Researcher: The target is plasmid maintenance system killer protein: MKVILSDKLKKSIGEDYRHLNKKAGQYSRVFKRRINEIKSMANCGDYLRYGLGNPHLLDGDFEGHLGVNISSNYRLIVRLCTSDYSPESLAACDKVIIEGVVDYHGKRSWIIP

The starting antibody Fv, numbered sequentially along each chain, is: VH: DVQLQESGPSLVKPSQTLSLTCSVTGDSKNIGILSWIRKFPGNRLEYMGYVMTFGNTNYNPSLKSRISITRDTSKNQYYLDLNSVTTEDTATYYCANLQNGYWGQGTLVTVSA VL: DIVLTQSPATLSVTPGNSVSLSCRASQSVDSYLHWYQQKSHESPRLLIKYTSIRQSGIPSRFSGSGSGTDFTLSINSVETEDFGMYFCQQDYNHNLTFGGGTKLEIK

The predicted pose of the binder on its target:
């Protein structure tokens, strides 16, 4: 599956992740691991069903995204390039955009960018 | 283009362990899940189990006491071990990435005294 | 286990005619039902994923339909290259199962 960093995320951490440790600290390894796990899947449907870290569809302000665990409190937020959440549409979704990392502890807040 | 190829013995004696290797070549970045499937005489297909590149194994409950599926990431190889075989384990064995429809050519294994 | 029952076991057809192959699941598999073709001495070939999504390189004469427990593979105007075995497969859960197959043969 093709994985793209959002423009905001690229600006924050660099395309080569050169500022990732500064932004993510101890979670940098898991961040990179999640990216590689997503890349290894053929499509969004497969990732949601088989992926590690409890990938799941989001609602509300994050409609059209999935979240996957970085830690107990931190989630990687991934924008889906899909028209709906049917199995067929999720299987056709072979490109995603990484938006960043959100802290779900208390009120939701962006850690990265 | 991904290519899968099974290798191993074509004849195994009862009570021994059947051991097969699946070699993955070509552009394998979307092979997140590698499955083993066998076809018995009479055209019955049976799912045996899978291993994920970054995670879990899953085994058919009917085989769970006898099966082990493993991976060597450095060699891009996957392994099937089936313990305590009987003549009923005679089949053509396939490795596959079912999500993308990639199948090996299959290897016939005969279990005979 | 989710049991997939295919019918008929054998289907004899004259080339140019259309056929429908049935797959029935013992419980709902939603749309997680896939179709394979297997000719003699070949590996299975993925035809249709997720009930109705034709895979790249598969002729338009193949189509899939259904939902839940009842699924159909249709072949419009069967060609001589279409004869062989056809299997349905579900991955609604992680314990994947295959149907018993339908043999499509020349009448």
């Amino acid at each position: 599956m093709k994985v793209i960093l959002s423009d905001k995320l690229k600006k924050s951490i660099g395309e080569d992740y050169r500022h990732l440790n500064k932004k993510a600290g101890q979670y940098s390894r898991v961040f990179k691991r999640r990216i590689n796990e997503i890349k290894s899947m053929a499509n969004c449907g497969d990732y949601l069903r088989y992926g590690l870290g409890n990938p799941h569809l989001l609602d509300g302000d994050f409609e059209g995204h999935l979240g996957v665990n970085i830690s107990s409190n931190y989630r990687l937020i991934v924008r889906l390039c899909t028209s709906d959440y049917s199995p067929e549409s999720l299987a056709a979704c072979d490109k995603v955009i990484i938006e960043g990392v959100v802290d779900y502890h208390g009120k939701r807040s962006w850690i990265i960018p | 283009d991904v290519q899968l190829q099974e290798s191993g013995p074509s004849l195994v004696k009862p009570s021994q362990t059947l051991s097969l290797t699946c070699s993955v070549t070509g552009d394998s970045k979307n092979i997140g899940i590698l499955s083993w499937i066998r076809k018995f005489p009479g055209n019955r297909l049976e799912y045996m189990g899978y291993v994920m590149t970054f995670g879990n194994t899953n085994y058919n409950p009917s085989l769970k006491s006898r099966i082990s599926i493993t991976r060597d990431t450095s060699k891009n190889q996957y392994y099937l071990d089936l313990n305590s075989v009987t003549t009923e384990d005679t089949a053509t064995y396939y490795c596959a990435n079912l999500q993308n429809g990639y199948w090996g050519q299959g290897t016939l294994v005969t279990v005979s005294a | 286990d989710i049991v997939l029952t295919q019918s008929p076991a054998t289907l004899s057809v004259t080339p140019g005619n259309s056929v429908s192959l049935s797959c029935r699941a013992s419980q709902s598999v939603d749309s997680y039902l896939h179709w394979y073709q297997q000719k003699s001495h070949e590996s299975p070939r993925l035809l249709i994923k997720y009930t109705s999504i034709r895979q790249s390189g598969i002729p338009s004469r193949f189509s899939g339909s259904g939902s839940g427990t009842d699924f159909t593979l249709s072949i419009n105007s069967v060609e001589t290259e279409d004869f062989g075995m056809y299997f349905c497969q579900q991955d609604y859960n992680h314990n994947l199962t295959f149907g018993g197959g339908t043999k499509l043969e020349i009448k």

Where does it sit?

Modeller: VH covers the target's helical residues Asn36, Glu37 and Ser40, along with Met1 and Met41. VL reaches Arg49, Pro87 and Glu88, and both chains meet the target's Asp46 and Tyr50. All structures and outcomes here are computed, not measured.

Researcher: VH Phe54 rests on the target's Asn36 and Glu37. VL Asp91 and Tyr92 make backbone hydrogen bonds with its Arg49, and Asp91 adds a salt bridge. Any binding penalty from VH F54T + VL D91E + VL Y92D?

Modeller: Yes, a large predicted one. No reliable pose emerges. Losing two rings and lengthening the salt-bridging side chain could each contribute.

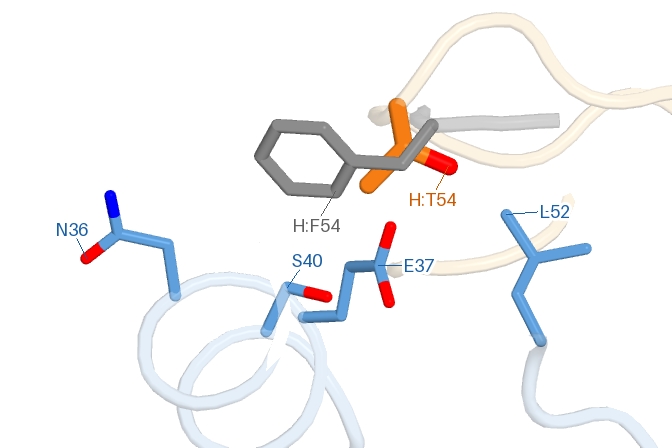
VH F54T near target Asn36 and Glu37, with old side chains gray, new ones orange and target residues blue. Only one of the repeated predictions is pictured each time, with dashes for its possible hydrogen bonds; the text follows the consensus of the predictions, so the two can differ.

Researcher: VH Asn100 grazes the target's Ala42, while VL Asp91 pairs with its Arg49. Should I expect VH N100R + VL D91W to leave binding intact, or change it?

Modeller: Expect it much weaker, with no dependable pose. Tryptophan cannot supply the negative charge, which may matter.

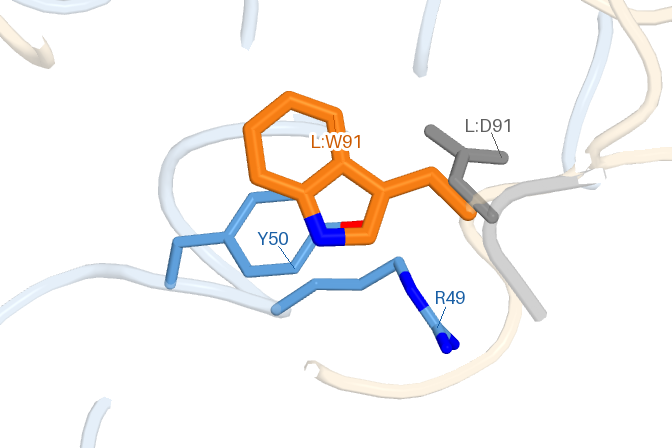
VL D91W beside target Arg49 and Tyr50.

Researcher: VH Asn30 hydrogen-bonds to the target's Met1 backbone. Changing it along with VH Phe54 and VL Asp91 gives VH N30S + VH F54L + VL D91R. The predicted consequence?

Modeller: Decline, and a steep one. The placement becomes uncertain, plausibly because arginine now faces the target's positive Arg49.

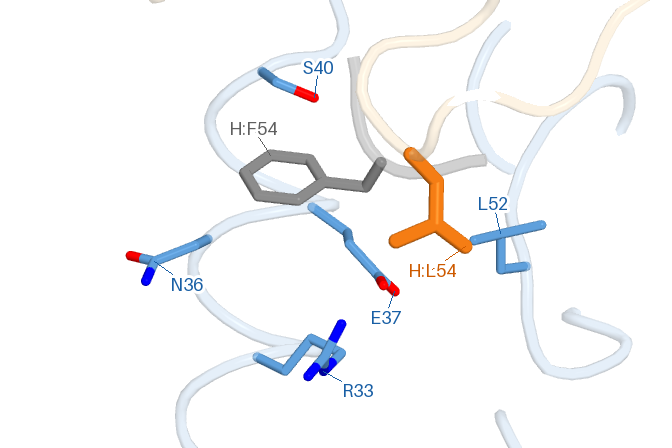
VH F54L laid onto the earlier pose, near target Asn36 and Glu37.

Researcher: VH Asn30 holds the target's Met1, and VL His94 lies against its Tyr50. Say what VH N30Y + VL H94V does to the interaction.

Modeller: It loosens it in the prediction. VL Val94 keeps its contact and VL Ser31 gains the target's Pro87, but VH Tyr30 finds no stable partner. The missing hydrogen bond may be the cost.

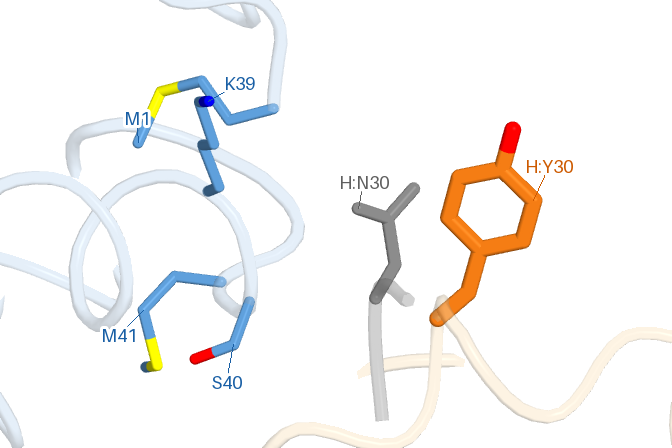
VH N30Y near target Met1, Lys39 and Ser40.

Researcher: VL Tyr32 leans on the target's Arg49 and Pro87, VH Phe54 on Asn36 and Glu37, and VH Asn100 faintly on Ala42. Any penalty from VH F54W + VH N100I + VL Y32W?

Modeller: Yes, binding is predicted to weaken. The VH contacts persist, but VL Trp32 loses Pro87 and VL Asp91 loses its salt bridge. The larger VL ring may disturb the fit around Arg49.

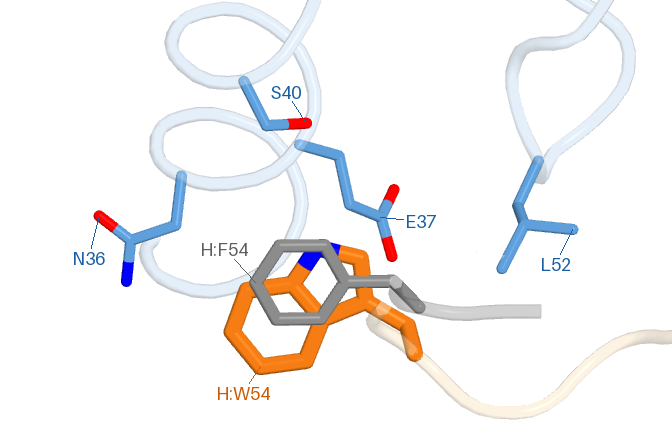
VH F54W against target Asn36 and Glu37.

Researcher: VH Ile33 sits against the target's Met41 and Tyr50. VH Asn56 brushes its Leu52, and VL Ser31 its Pro87 and Glu88. Does VH I33T + VH N56L + VL S31G leave binding intact?

Modeller: No, predicted binding falls sharply and the pose is unresolved. Smaller, polar threonine probably suits that hydrophobic patch poorly, though it isn't tested alone.

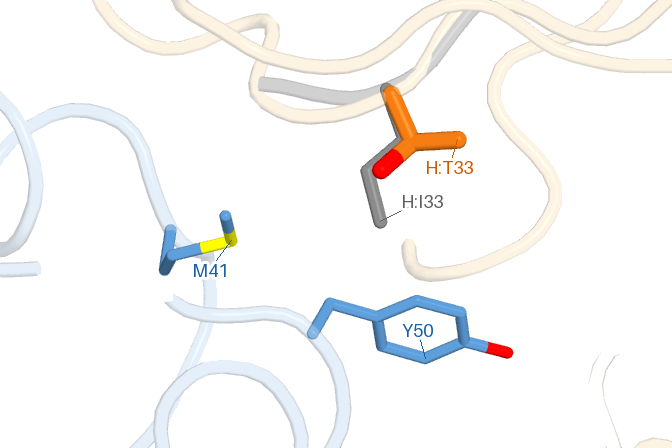
VH I33T laid onto the earlier pose, by target Met41 and Tyr50.

Researcher: VH N30D + VL Y32D + VL H94Y changes partners of the target's Met1, Arg49 and Tyr50. A verdict on the prediction?

Modeller: Decline, a large one, with no trustworthy pose. An extra acid near Arg49 may be a poor substitute for a ring's broad surface.

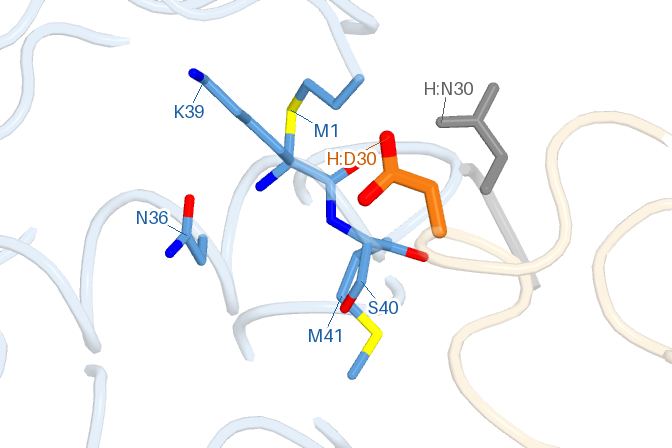
VH N30D laid onto the earlier pose, near target Met1 and Lys39.

Researcher: VL Tyr50 hydrogen-bonds to the target's Asp46 and touches its Ala91, while VL Asn93 skims Arg49. What does VL Y50R + VL N93Q do?

Modeller: It greatly loosens the modelled interaction, leaving no clear pose. Arginine looks complementary to the nearby acids, so charge alone doesn't explain this.

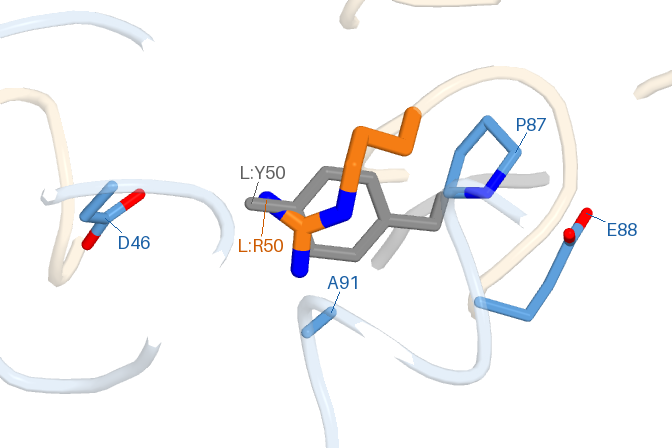
VL Y50R near target Asp46, Glu88 and Ala91.

Researcher: VH Met52 lies on the target's Tyr50, and VL Ser31 just reaches its Pro87 and Glu88. Any penalty from VH M52L + VL S31V?

Modeller: None; it's a predicted bonus, and both swaps enter the best design so far. VH Leu52 meets the target's Met41 instead, while VL Val31 grazes Pro87. Branched hydrophobic groups may suit these nonpolar neighbours, but neither swap can take sole credit.

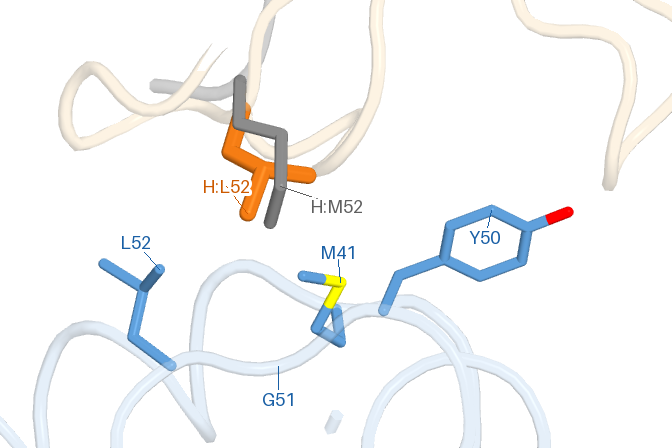
VH M52L near target Met41 and Tyr50.

Researcher: VH Asn30 now only brushes the target's Lys39 and Ser40, while VH Phe54 and VL Asp91 keep their partners. Should I expect VH N30H + VH F54L + VL D91S to change binding?

Modeller: Yes, expect it to be far worse, without a settled pose. Giving up the Arg49 salt bridge is again a suspect.

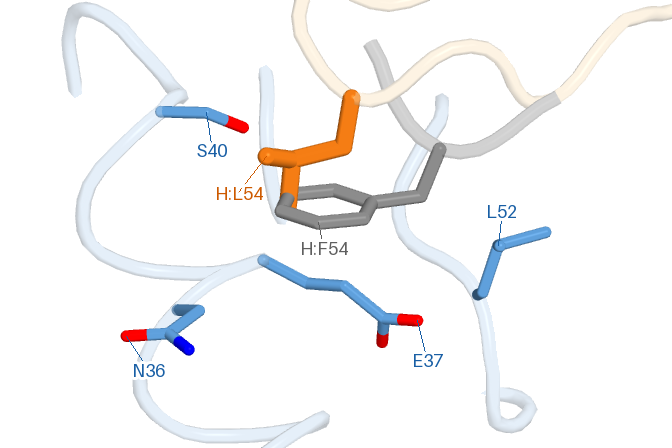
VH F54L near target Asn36 and Glu37.

Researcher: VH Thr53 touches the target's Ser40, and VL Tyr32 and Asp91 flank its Arg49. Describe VH T53M + VL Y32K + VL D91T.

Modeller: Decline, predicted to be severe. No convincing pose forms. Removing an acid and adding lysine probably makes Arg49's surroundings too positive.

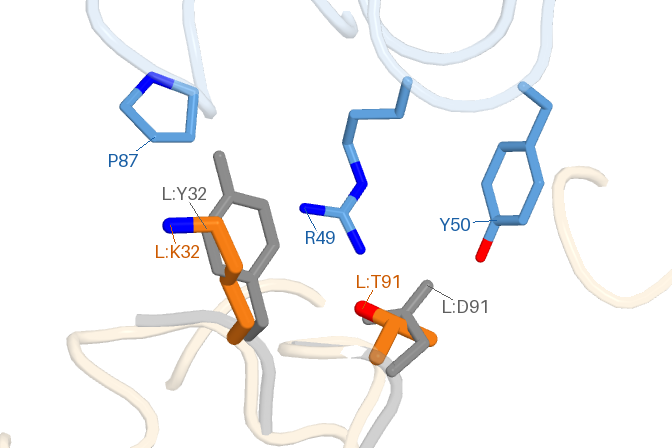
VL Y32K + VL D91T laid onto the earlier pose, around target Arg49.

Researcher: VH Tyr50 packs against the target's own Tyr50, and VL Val31 grazes its Pro87. Say what VH Y50N + VL V31I does.

Modeller: It loosens the predicted interaction greatly. VL Ile31 reaches Pro87 and Glu88, but VL Tyr32 and Ile53 lose those respective contacts. Other contacts shuffle, and VH Asn50 holds nothing steadily. Losing the aromatic pairing likely hurts.

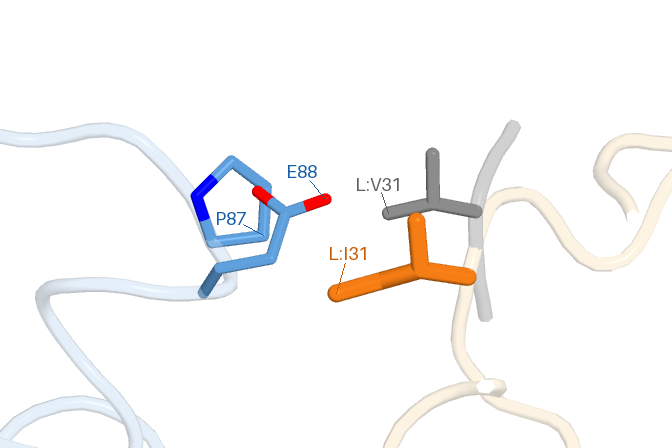
VL V31I against target Pro87 and Glu88.

Researcher: VL Tyr50 currently covers the target's Pro87, Glu88 and Ala91, and VL Tyr32 its Arg49 and Pro87. Any penalty from VL Y32V + VL Y50R?

Modeller: A heavy one is predicted, with no secure pose. Removing both rings may strip too much packing from this edge.

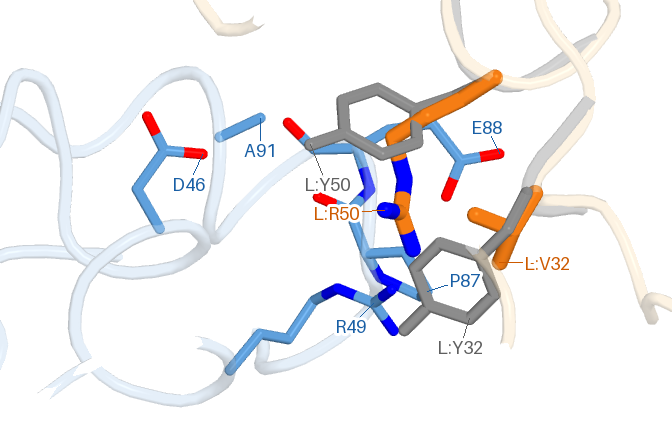
VL Y50R + VL Y32V laid onto the earlier pose, near target Asp46, Arg49 and Pro87.

Researcher: VH Gln99 rests on the target's Asp46 and Tyr50, and VL Tyr92 now barely meets its Arg49. Does VH Q99I + VL Y92F leave binding intact?

Modeller: No, it is predicted to be far weaker. Yet VH Ile99 keeps both contacts, and VL Phe92 makes a backbone hydrogen bond with Arg49. The contacts don't explain the drop.

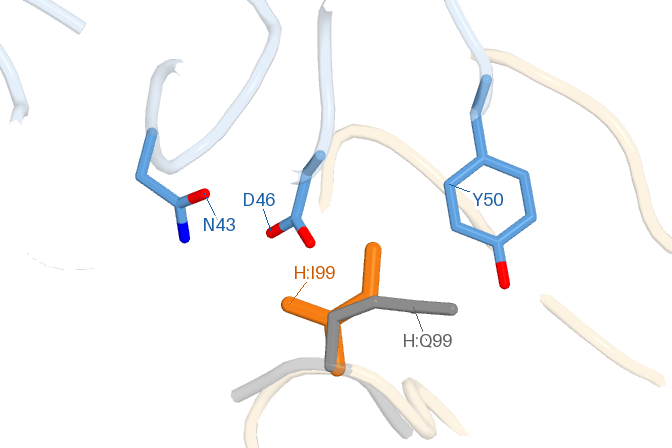
VH Q99I beside target Asp46 and Tyr50.

Researcher: VH Leu52 contacts the target's Met41, VH Phe54 its Asn36 and Glu37, and VL Tyr50 its Pro87, Glu88 and Ala91. A verdict on VH L52F + VH F54E + VL Y50T?

Modeller: Improvement, as modelled, so all three carry forward. VH Phe52 meets the target's Tyr50 and Leu52. VH Glu54 meets its Arg33 and Leu52, though close to like-charged Glu37. VL Thr50 keeps only Ala91, and framework VL Lys49 gains a salt bridge with Asp46, perhaps because threonine leaves room. At the target's Ser40, a backbone hydrogen bond from VH Asn100 replaces one from VH Gly32.

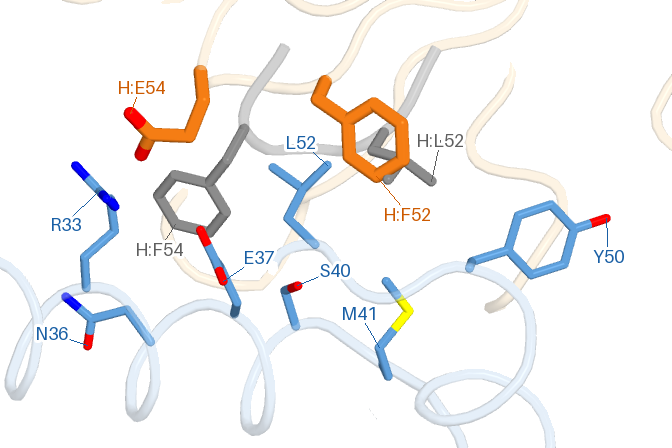
VH F54E + VH L52F near target Arg33, Glu37, Tyr50 and Leu52.

Researcher: VH Phe52 spans the target's Tyr50 and Leu52. VH Asn56 skims its Leu52, and VL Asp30 its Pro87. What does VH F52S + VH N56D + VL D30V do?

Modeller: Nothing notable; the predicted interaction holds, and the swaps aren't kept. VH Ser52 and Asp56 only graze Leu52, and VL Val30 has no lasting contact. New bonds may offset the lost packing: VH Thr53 hydrogen-bonds to the target's Glu37, and VH Glu54 forms a salt bridge with its Arg34.

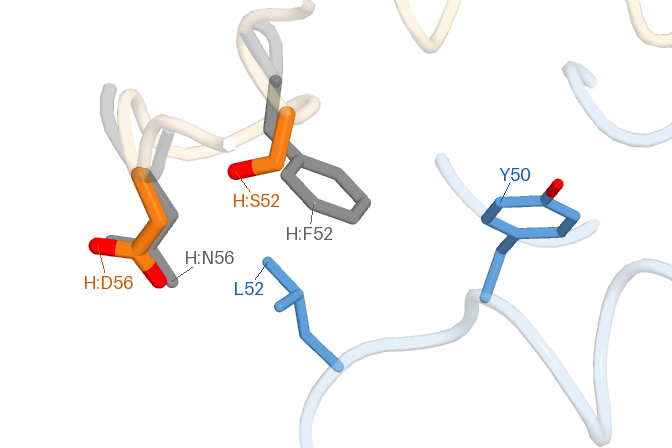
VH F52S + VH N56D near target Tyr50 and Leu52.

Researcher: VH Tyr50, VL Tyr32 and VL Thr50 touch the target's Tyr50, Arg49 and Ala91, respectively. Any penalty from VH Y50R + VL Y32A + VL T50P?

Modeller: Yes, a large predicted one, and the pose is indeterminate. Two central rings disappear, and proline may strain the VL loop.

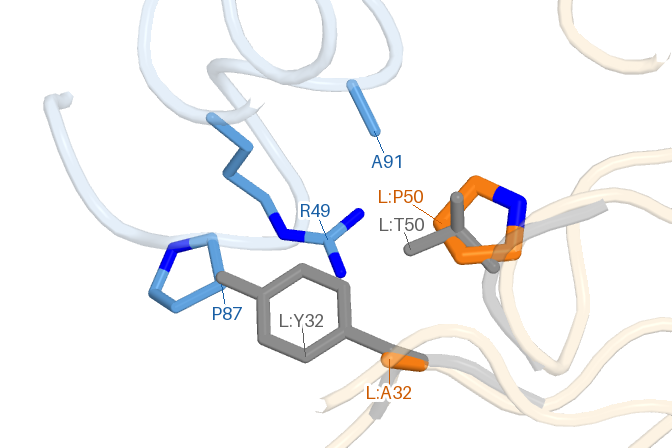
VL Y32A + VL T50P laid onto the earlier pose, near target Arg49 and Ala91.

Researcher: VH Phe52 meets the target's Tyr50 and Leu52, VH Thr53 has no consistent partner, and VH Glu54 sits by its Arg33, Glu37 and Leu52. Should I expect VH F52L + VH T53I + VH E54F to change binding?

Modeller: Yes, for the better in the prediction, and all three stay. VH Leu52 touches the target's Leu52, VH Ile53 covers Asn36, Glu37 and Ser40, and VH Phe54 covers Arg33, Asn36 and Glu37. VH Asn30 and Gly32 regain their hydrogen bonds, while VH Asn100 loses its own. Fuller helix packing and relief of charge repulsion probably both help.

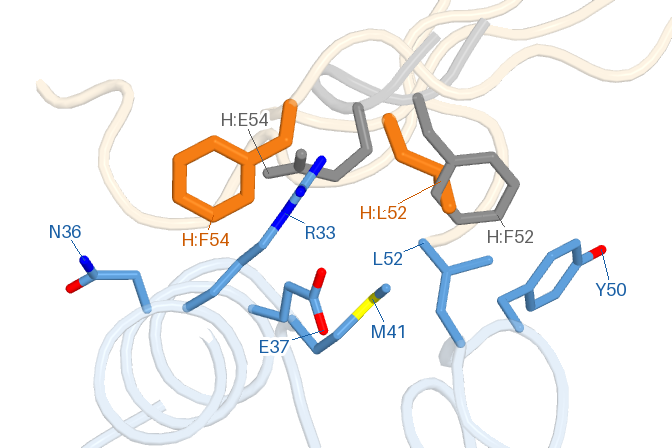
VH E54F + VH F52L near target Arg33, Asn36, Glu37 and Leu52.

Researcher: Which design is best overall?

Modeller: The one from that step, with a confident interface and much stronger predicted binding than the start. Its net swaps are VH M52L + VH T53I + VL S31V + VL Y50T: VH: DVQLQESGPSLVKPSQTLSLTCSVTGDSKNIGILSWIRKFPGNRLEYMGYVLIFGNTNYNPSLKSRISITRDTSKNQYYLDLNSVTTEDTATYYCANLQNGYWGQGTLVTVSA VL: DIVLTQSPATLSVTPGNSVSLSCRASQSVDVYLHWYQQKSHESPRLLIKTTSIRQSGIPSRFSGSGSGTDFTLSINSVETEDFGMYFCQQDYNHNLTFGGGTKLEIK

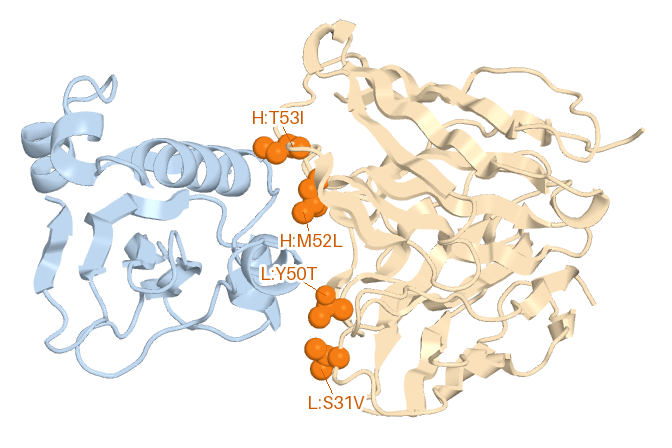
The final complex, target pale blue and binder pale orange, with side chains differing from the start as orange spheres.

Researcher: What does this target want from a binder?

Modeller: The predictions favor aspartate at VL 91 and tyrosine at VL 32 around the target's Arg49. For its Tyr50 and Met41, they favor aromatic VH Tyr50 and hydrophobic VH Ile33, with VL His94 alongside Tyr50. Its Asp46 suits polar VH Gln99 and positive VL Lys49, with small threonine at VL 50.

The helix from Arg33 to Ser40 is best served by hydrophobic VH Ile53 and Phe54, with VH Asn30 and Gly32 hydrogen-bonding to the Met1 and Ser40 backbones. VH 52 is more tolerant, and VH 54 accepts glutamate in some company.

The predictions argue against replacing VL Asp91, VL Tyr32 or VH Tyr50, and against arginine at VL 50. Every step combines swaps, so these preferences for single positions remain inferences.